The target is the UDP-binding domain of a UDP-glucose/GDP-mannose dehydrogenase family protein from Actinomycetes.

Target sequence: MLLLGASYKPNIADTRETPALPVASGLLKSGADVVYHDPNVPEFAVGERELDRVERVEDGLREADLAILLQDHACYDPVRLVASRCLLLDTRGKLAGENIRHL

Starting nanobody, numbered sequentially along the chain: QVQLVESGGGLVRTGGSLRLSCAASGSESVILYFKWYRQAPGLQREWIATILIGNVLYYASSVEGRFTGSRENEETVYLYLNNLEPEDTAVYYCEVLELKRLEEYWGQGTQVTVSS

Folding the sequences together gives this model.
């Protein structure tokens, strides 16, 4: 599982209300392996568990069974996300493609 | 095979409230999301709300503030419909995505009728 976007806002001090936290918690409780990417959040923890960070979005998309777009940062190029062919849940309503699921 | 049963529909007057439920059974793994849709006769199916894993809630603007989703447990969610209007009359459907198979399942729907 790859989570794209961990911040609520572009500042890491403002992760307190991020949807990434409860989503990651639920996935971890289900036994899923969870990694994340965010251009502005270098470290992300659920309780005492630090999630592994993916440095390059393309590498994370290649390895993931499902990606979830939680925050629509400028570094997430819609063309590249769709072209990756990774199954992707788009919570932002920005993407269209055969591999894209919407809310 | 996941099976869905929607319930809680009925006839109410304008301004009334209902609680819809969606119960999933036969899942081999956790459910990633529950989605609520509605469809009035002759109209396209309209997305209403999504309850994502971790109890993260999303609503369509047409119902935000009036409808509230909640998760009872791993296999059951509710949709509270408040301040109902005749325009809310529709069949309400639940959809789930099971995480292990990444397959979508639909229920048969529950009728909501709002009278003036």
């Amino acid at each position: 599982m790859l989570l794209l976007g961990a911040s609520y806002k572009p500042n890491i001090a403002d992760t307190r209300e991020t949807p990434a936290l409860p989503v990651a918690s639920g996935l971890l409780k289900s036994g899923a392996d969870v990694v994340y990417h965010d251009p502005n959040v270098p470290e992300f923890a659920v309780g005492e568990r630090e999630l592994d960070r993916v440095e390059r979005v393309e590498d994370g998309l290649r390895e993931a069974d499902l990606a979830i777009l939680l925050q629509d940062h400028a570094c997430y190029d819609p063309v590249r996300l769709v072209a990756s062919r990774c199954l992707l849940l788009d919570t932002r309503g920005k993407l269209a493609g055969e591999n894209i699921r919407h809310l | 095979q996941v099976q869905l049963v929607e319930s809680g529909g009925g006839l109410v007057r304008t301004g009334g409230s209902l609680r819809l439920s969606c119960a999933a059974s036969g899942s081999e793994s956790v459910i990633l999301y529950f989605k609520w849709y509605r469809q009035a006769p002759g109209l396209q199916r309209e997305w209403i709300a999504t309850i994502l894993i971790g109890n993260v809630l999303y609503y369509a603007s047409s119902v935000e503030g009036r409808f509230t989703g909640s998760r009872e447990n791993e296999e059951t969610v509710y949709l509270y419909l408040n301040n109902l209007e005749p325009e809310d009359t529709a069949v309400y459907y639940c959809e789930v995505l099971e995480l292990k198979r990444l397959e979508e399942y639909w229920g048969q729907g529950t009728q909501v009728t709002v009278s003036s």

Every structure and outcome here is a computed prediction, and none is measured.

## Positions 32, 33 and 35

Is L32T/Y33F/K35Y harmful or helpful to the complex? Harmful, the prediction says. In the parent sequence, CDR1's Leu32 grazes a hydrophobic patch, Tyr33 rests on target Leu89, and Lys35 lies against target Leu103 while hydrogen-bonding to the backbone of target His102. Tyrosine may be unable to reproduce that bond, but the mutant has no reliable pose to check.

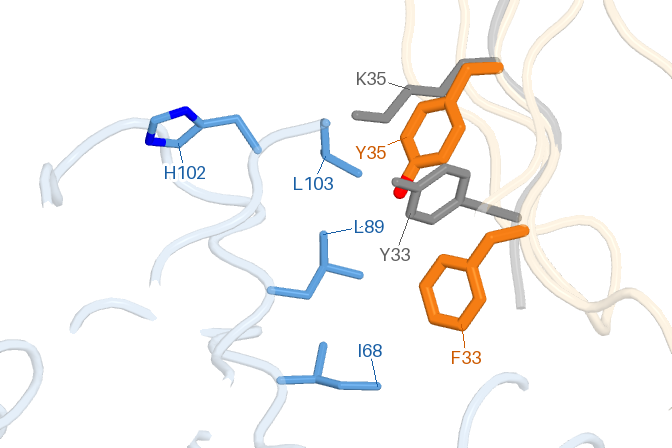
K35Y and Y33F, overlaid on the parent's pose near target Leu89, His102 and Leu103, with old side chains gray, new ones orange and target residues blue. Each close-up shows one of several predicted models, with close polar atoms joined by dashes; the text counts only contacts that most of the models share.

## Positions 30, 54 and 56

Does V30L/G54M/V56W strengthen binding? No, predicted binding gets much weaker. The parent's Val30 touches target Ser30, while in CDR2, Gly54 skims target Pro22 and Gly26, and Val56 meets Pro22 and Val23. All three replacements are larger and may crowd this target helix; no convincing complex emerges.

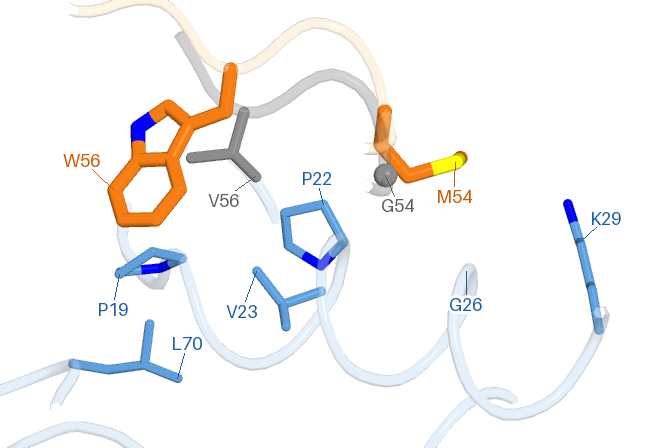
V56W and G54M beside target Pro22, Val23 and Gly26.

## Positions 97 and 100

Does L97F/K100R favour binding or disfavour it? The model favours it, and this mutant becomes the parent sequence. Neither CDR3 position had a steady contact. Phe97 now brushes target Leu87 and Arg101, Arg100 still has no partner, and binder Val56 loses target Val23. The ring's longer reach may help, though such light contacts hardly explain the gain.

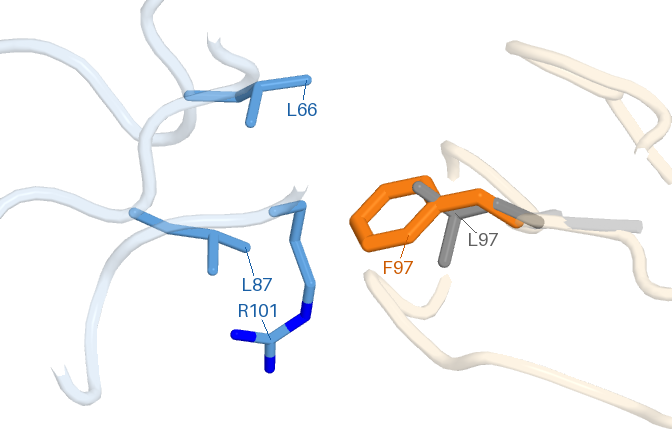
L97F near target Leu66, Leu87 and Arg101.

## Positions 54 and 56

Does G54L/V56W make the association less stable? Yes, it is predicted to be far less stable, with no trustworthy pose. The parent's Gly54 and Val56 both sit by target Pro22. Enlarging this pair has now gone badly twice, suggesting little room against the helix.

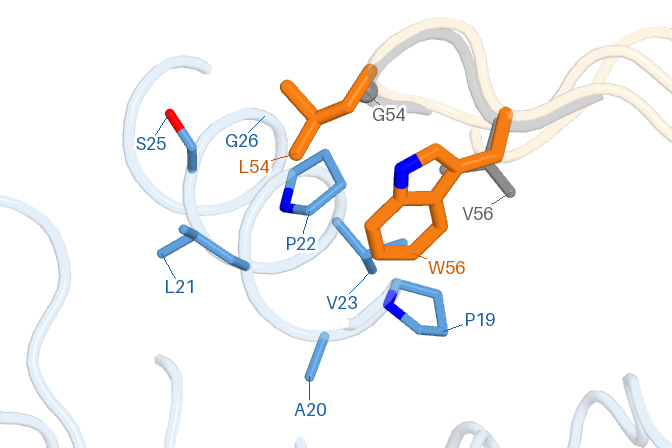
V56W and G54L, overlaid on the parent's pose by target Pro22, Val23 and Gly26.

## Positions 29, 98 and 103

What happens to binding in the S29G/E98I/E103L mutant? It is expected to stay put, and the parent is retained. None of these binder positions touches the target steadily before or after, which probably explains why even removing two charges matters little.

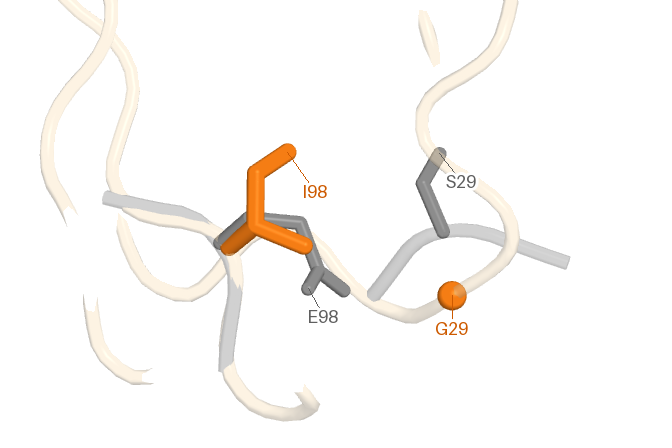
S29G and E98I, with no target residue close enough to draw.

## Positions 32 and 58

Is L32S/Y58H harmful or helpful? Very harmful, by prediction. The parent's Leu32 lightly touches target Leu27, Leu66, Ile68 and Leu89, and its CDR2 Tyr58 leans on target Leu103. Smaller, more polar side chains plausibly cover these greasy surfaces poorly, and the mutant cannot be placed with confidence.

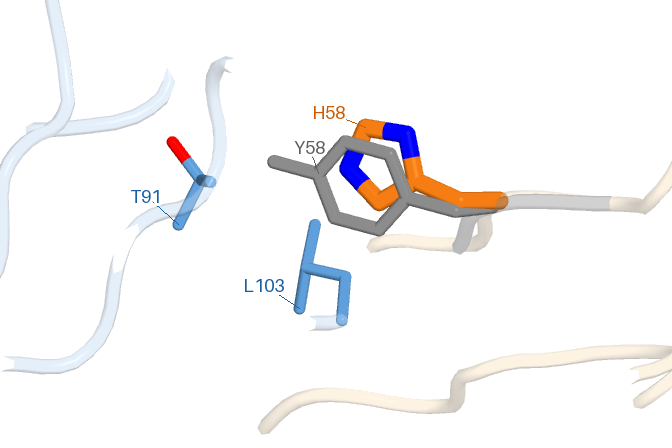
Y58H, overlaid on the parent's pose near target Thr91 and Leu103.

## Positions 30, 55 and 103

Does V30S/N55G/E103L strengthen binding? Yes, modelled binding strengthens, and all three changes enter the parent sequence. Binder Ser30 only grazes target Ser30, where valine pressed more closely, and binder positions 55 and 103 remain without steady contacts. Elsewhere, binder Leu99 gains a hydrophobic contact with target Leu27. A small shift in fit may be responsible, but no single change can be credited.

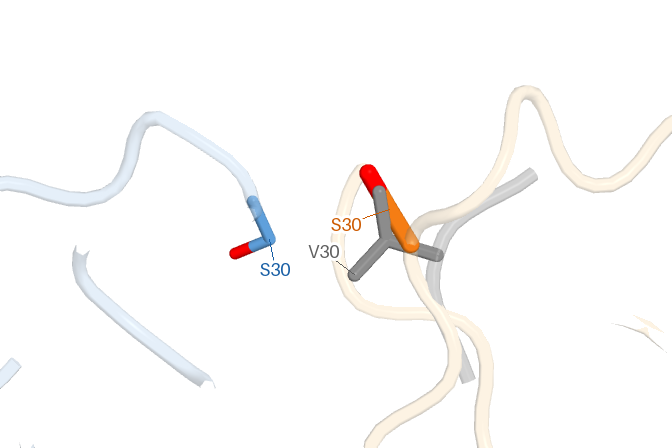
V30S opposite target Ser30.

## Positions 29 and 58

Does S29M/Y58R favour binding or disfavour it? The prediction strongly disfavours it. Met29 gives up the slight touch that binder Ser29 had on target Ser30. Arg58 trades tyrosine's packing on target Leu103 for hydrogen bonds to the backbone of target Thr91 and Leu103. These bonds seemingly do not repay the loss of the ring and the cost of taking a charge out of water.

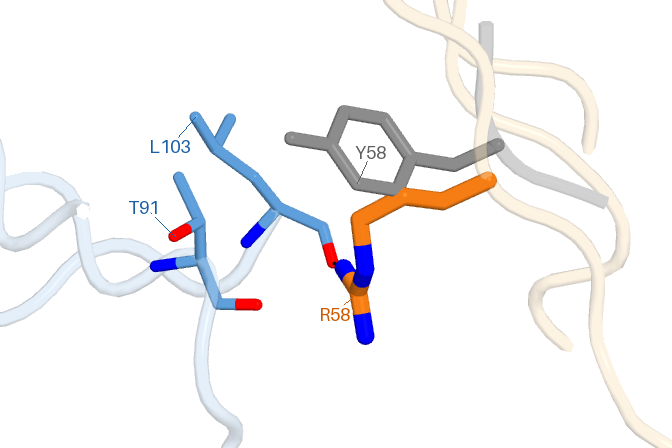
Y58R beside target Thr91 and Leu103.

## Positions 33 and 102

Does Y33M/L102H make the association less stable? No, the computed association becomes more stable, and both changes are carried forward. Binder Met33 keeps target Leu89, and binder His102 keeps target Asp65 and Leu87. Around them, binder Val56, Tyr58 and Phe97 gain packing on target Val23, Thr91 and Arg101 respectively, while binder Leu32, Ile53 and Phe97 ease away from Leu89, Val23 and Leu87. Flexible methionine may let the surfaces settle, and histidine may suit an acidic neighbour better than leucine does.

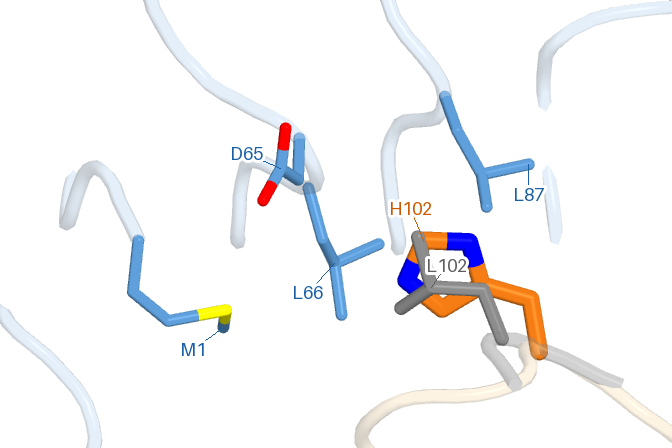
L102H among target Asp65, Leu66 and Leu87.

## Positions 53, 58 and 102

What happens to binding with I53N/Y58R/H102L? It is predicted to fall sharply, leaving no dependable pose. The parent's Ile53 covers target Gly26 and Leu27, its Tyr58 covers Thr91 and Leu103, and its His102 meets Asp65 and Leu87. Leucine at binder position 102 worked in earlier parents, so the polar replacements at 53 and 58 are the likelier causes.

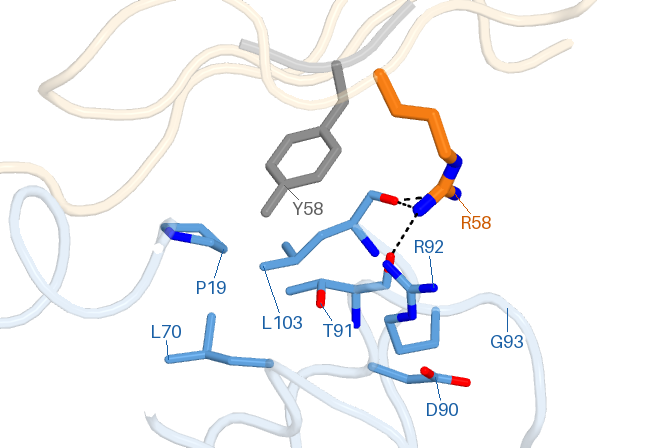
Y58R near target Thr91, Arg92 and Leu103.

## Positions 32, 50 and 97

Is L32K/T50K/F97L harmful or helpful? The model finds it severely harmful and settles on no clear arrangement. In the parent, Leu32 borders the hydrophobic patch, CDR2's Thr50 contacts target Leu103, and Phe97 lies on target Arg101. The two lysines would bring charge to nonpolar surfaces, probably a greater cost than restoring Leu97.

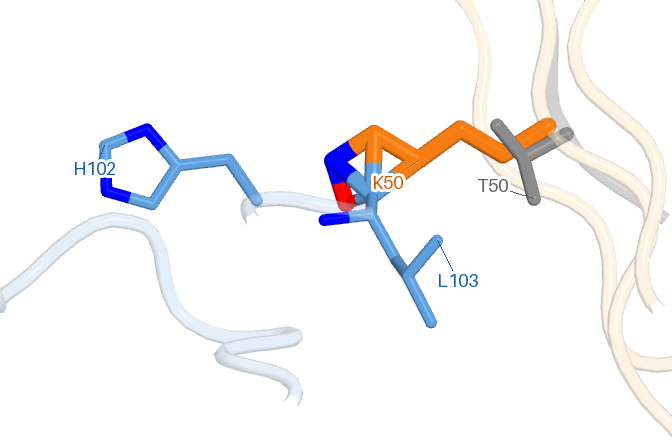
T50K next to target His102 and Leu103.

## Positions 52 and 58

Does L52S/Y58H strengthen binding? No, it is expected to be much weaker, and the mutant's placement is uncertain. The parent's Leu52 sits on target Val23, and its Tyr58 on target Thr91 and Leu103. Shrinking both presumably strips nonpolar cover from the two sites.

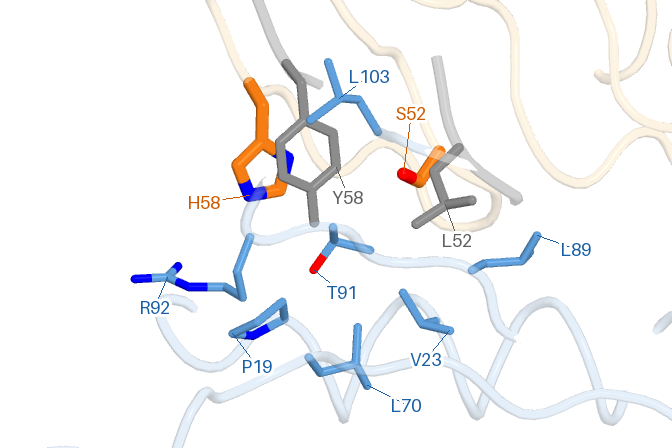
Y58H and L52S facing target Val23, Thr91 and Leu103.

## Positions 58 and 100

Does Y58W/R100S favour binding or disfavour it? It disfavours it in the model. Trp58 preserves tyrosine's contacts with target Thr91 and Leu103. In the current parent, however, Arg100 hydrogen-bonds to the backbone of target Ser30 and Gly31, and the short serine loses that hold. This could explain the drop, although the larger ring may contribute.

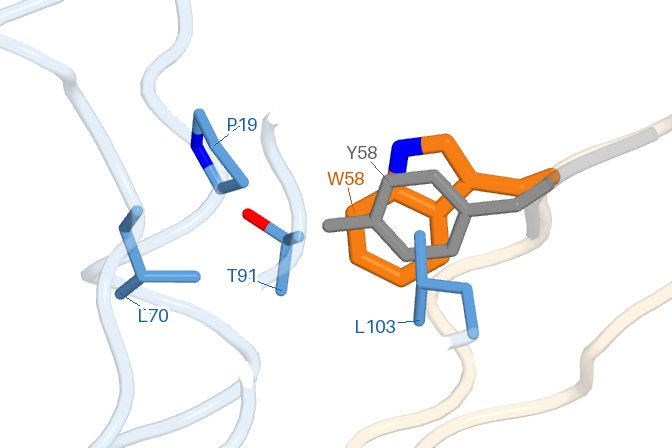
Y58W against target Thr91 and Leu103.

## Positions 50, 54 and 102

Does T50W/G54N/H102Y make the association less stable? Yes, far less stable by prediction, with no credible pose. The parent's Thr50 meets target Leu103, its Gly54 skims Pro22 and Gly26, and its His102 rests on Asp65 and Leu87. Each change adds bulk, so crowding is a reasonable guess.

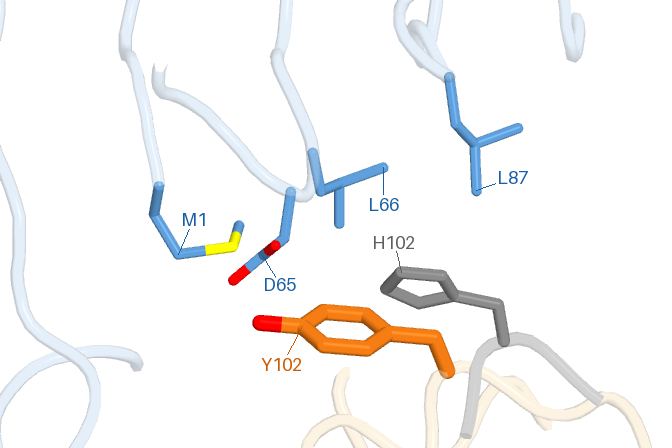
H102Y near target Asp65, Leu66 and Leu87.

## Positions 99 and 104

What happens to binding in the L99S/E104D mutant? Predicted binding goes down. Binder Leu99 was seated on target Met1 and Leu27, whereas serine merely brushes Met1 and Leu66, and binder Arg100 loses its backbone bonds. Asp104 turns glutamate's faint contact with target Arg101 into a salt bridge, and binder Ser30 gains a hydrogen bond to target Ser30. These polar gains apparently fail to cover the losses.

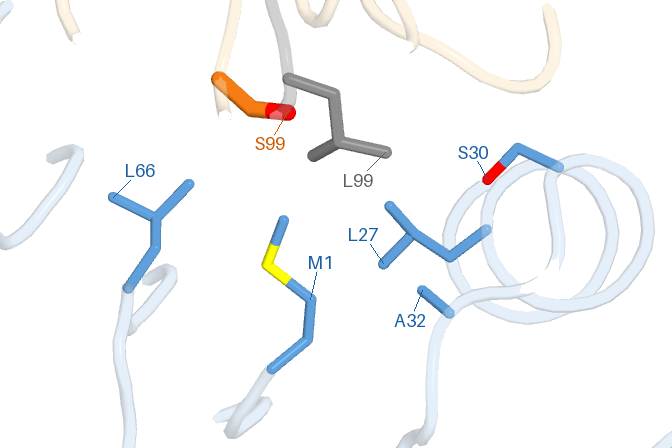
L99S among target Met1, Leu27 and Leu66.

## Positions 32, 58 and 100

Is L32I/Y58H/R100G harmful or helpful? Very harmful in the prediction, which yields no firm pose. Isoleucine keeps binder position 32 nonpolar but alters its shape. Histidine reduces the ring facing target Thr91 and Leu103, and glycine removes the arginine that reaches target Ser30 and Gly31. Any of these could contribute.

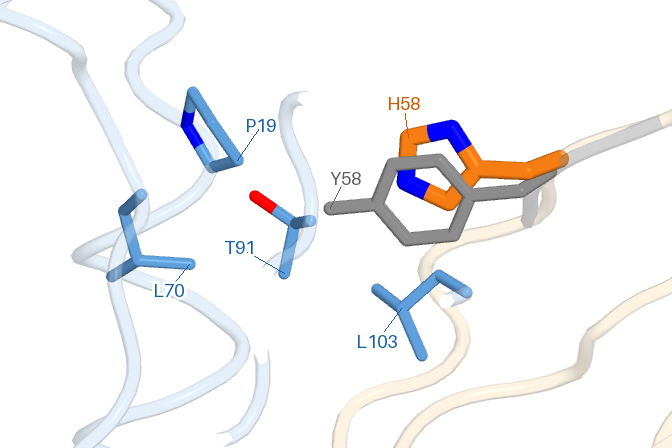
Y58H by target Thr91 and Leu103.

## Positions 30 and 52

Does S30T/L52K strengthen binding? No, computed binding weakens greatly, and no reliable complex forms. Binder Ser30 only grazes target Ser30, and the larger valine was tolerated there earlier. Suspicion therefore falls on lysine, which puts a charge where binder Leu52 covered target Val23.

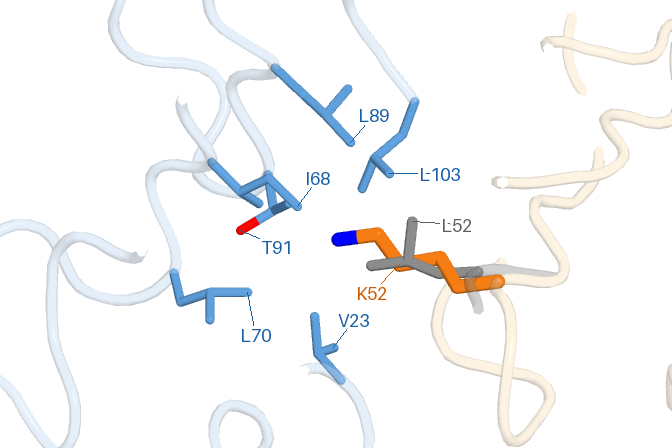
L52K, overlaid on the parent's pose near target Val23, Ile68 and Leu89.

## What the target wants

The best design carries V30S, Y33M, N55G, L97F, K100R, L102H and E103L. It is predicted to bind far better than the starting nanobody, with moderate confidence in its interface.

Its sequence: QVQLVESGGGLVRTGGSLRLSCAASGSESSILMFKWYRQAPGLQREWIATILIGGVLYYASSVEGRFTGSRENEETVYLYLNNLEPEDTAVYYCEVFELRRHLEYWGQGTQVTVSS

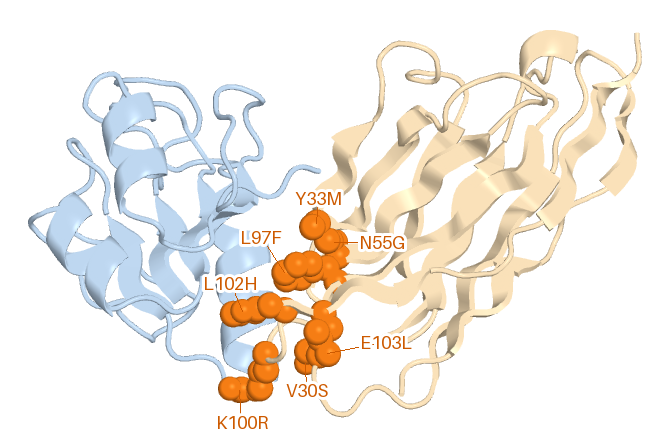
The final complex, with the target pale blue, the binder pale orange and the changed side chains as orange spheres.

The predictions favour a mostly nonpolar, closely fitted surface, though changes always came in groups, so individual preferences are inferred. Against the target helix, they favour aliphatic binder residues Leu52, Ile53 and Val56, with glycine at 54. Around target Leu103, they favour binder Trp47, a compact Thr50, aromatic Tyr58, and Lys35 bonded to the backbone of target His102. Binder Leu32, Met33 and Leu99 supply hydrophobic side chains facing the target's strands and Leu27.

Elsewhere in CDR3, the favoured design places Phe97 on target Arg101, His102 by target Asp65 and Leu87, and the long Arg100 within reach of the backbone of target Ser30 and Gly31.

The predictions discourage added bulk at binder positions 50, 54 and 56, polar or charged replacements at 32, 52, 53 and 99, and any tested substitute for Tyr58. New hydrogen bonds or a salt bridge do not rescue the mutants here that give up nonpolar packing.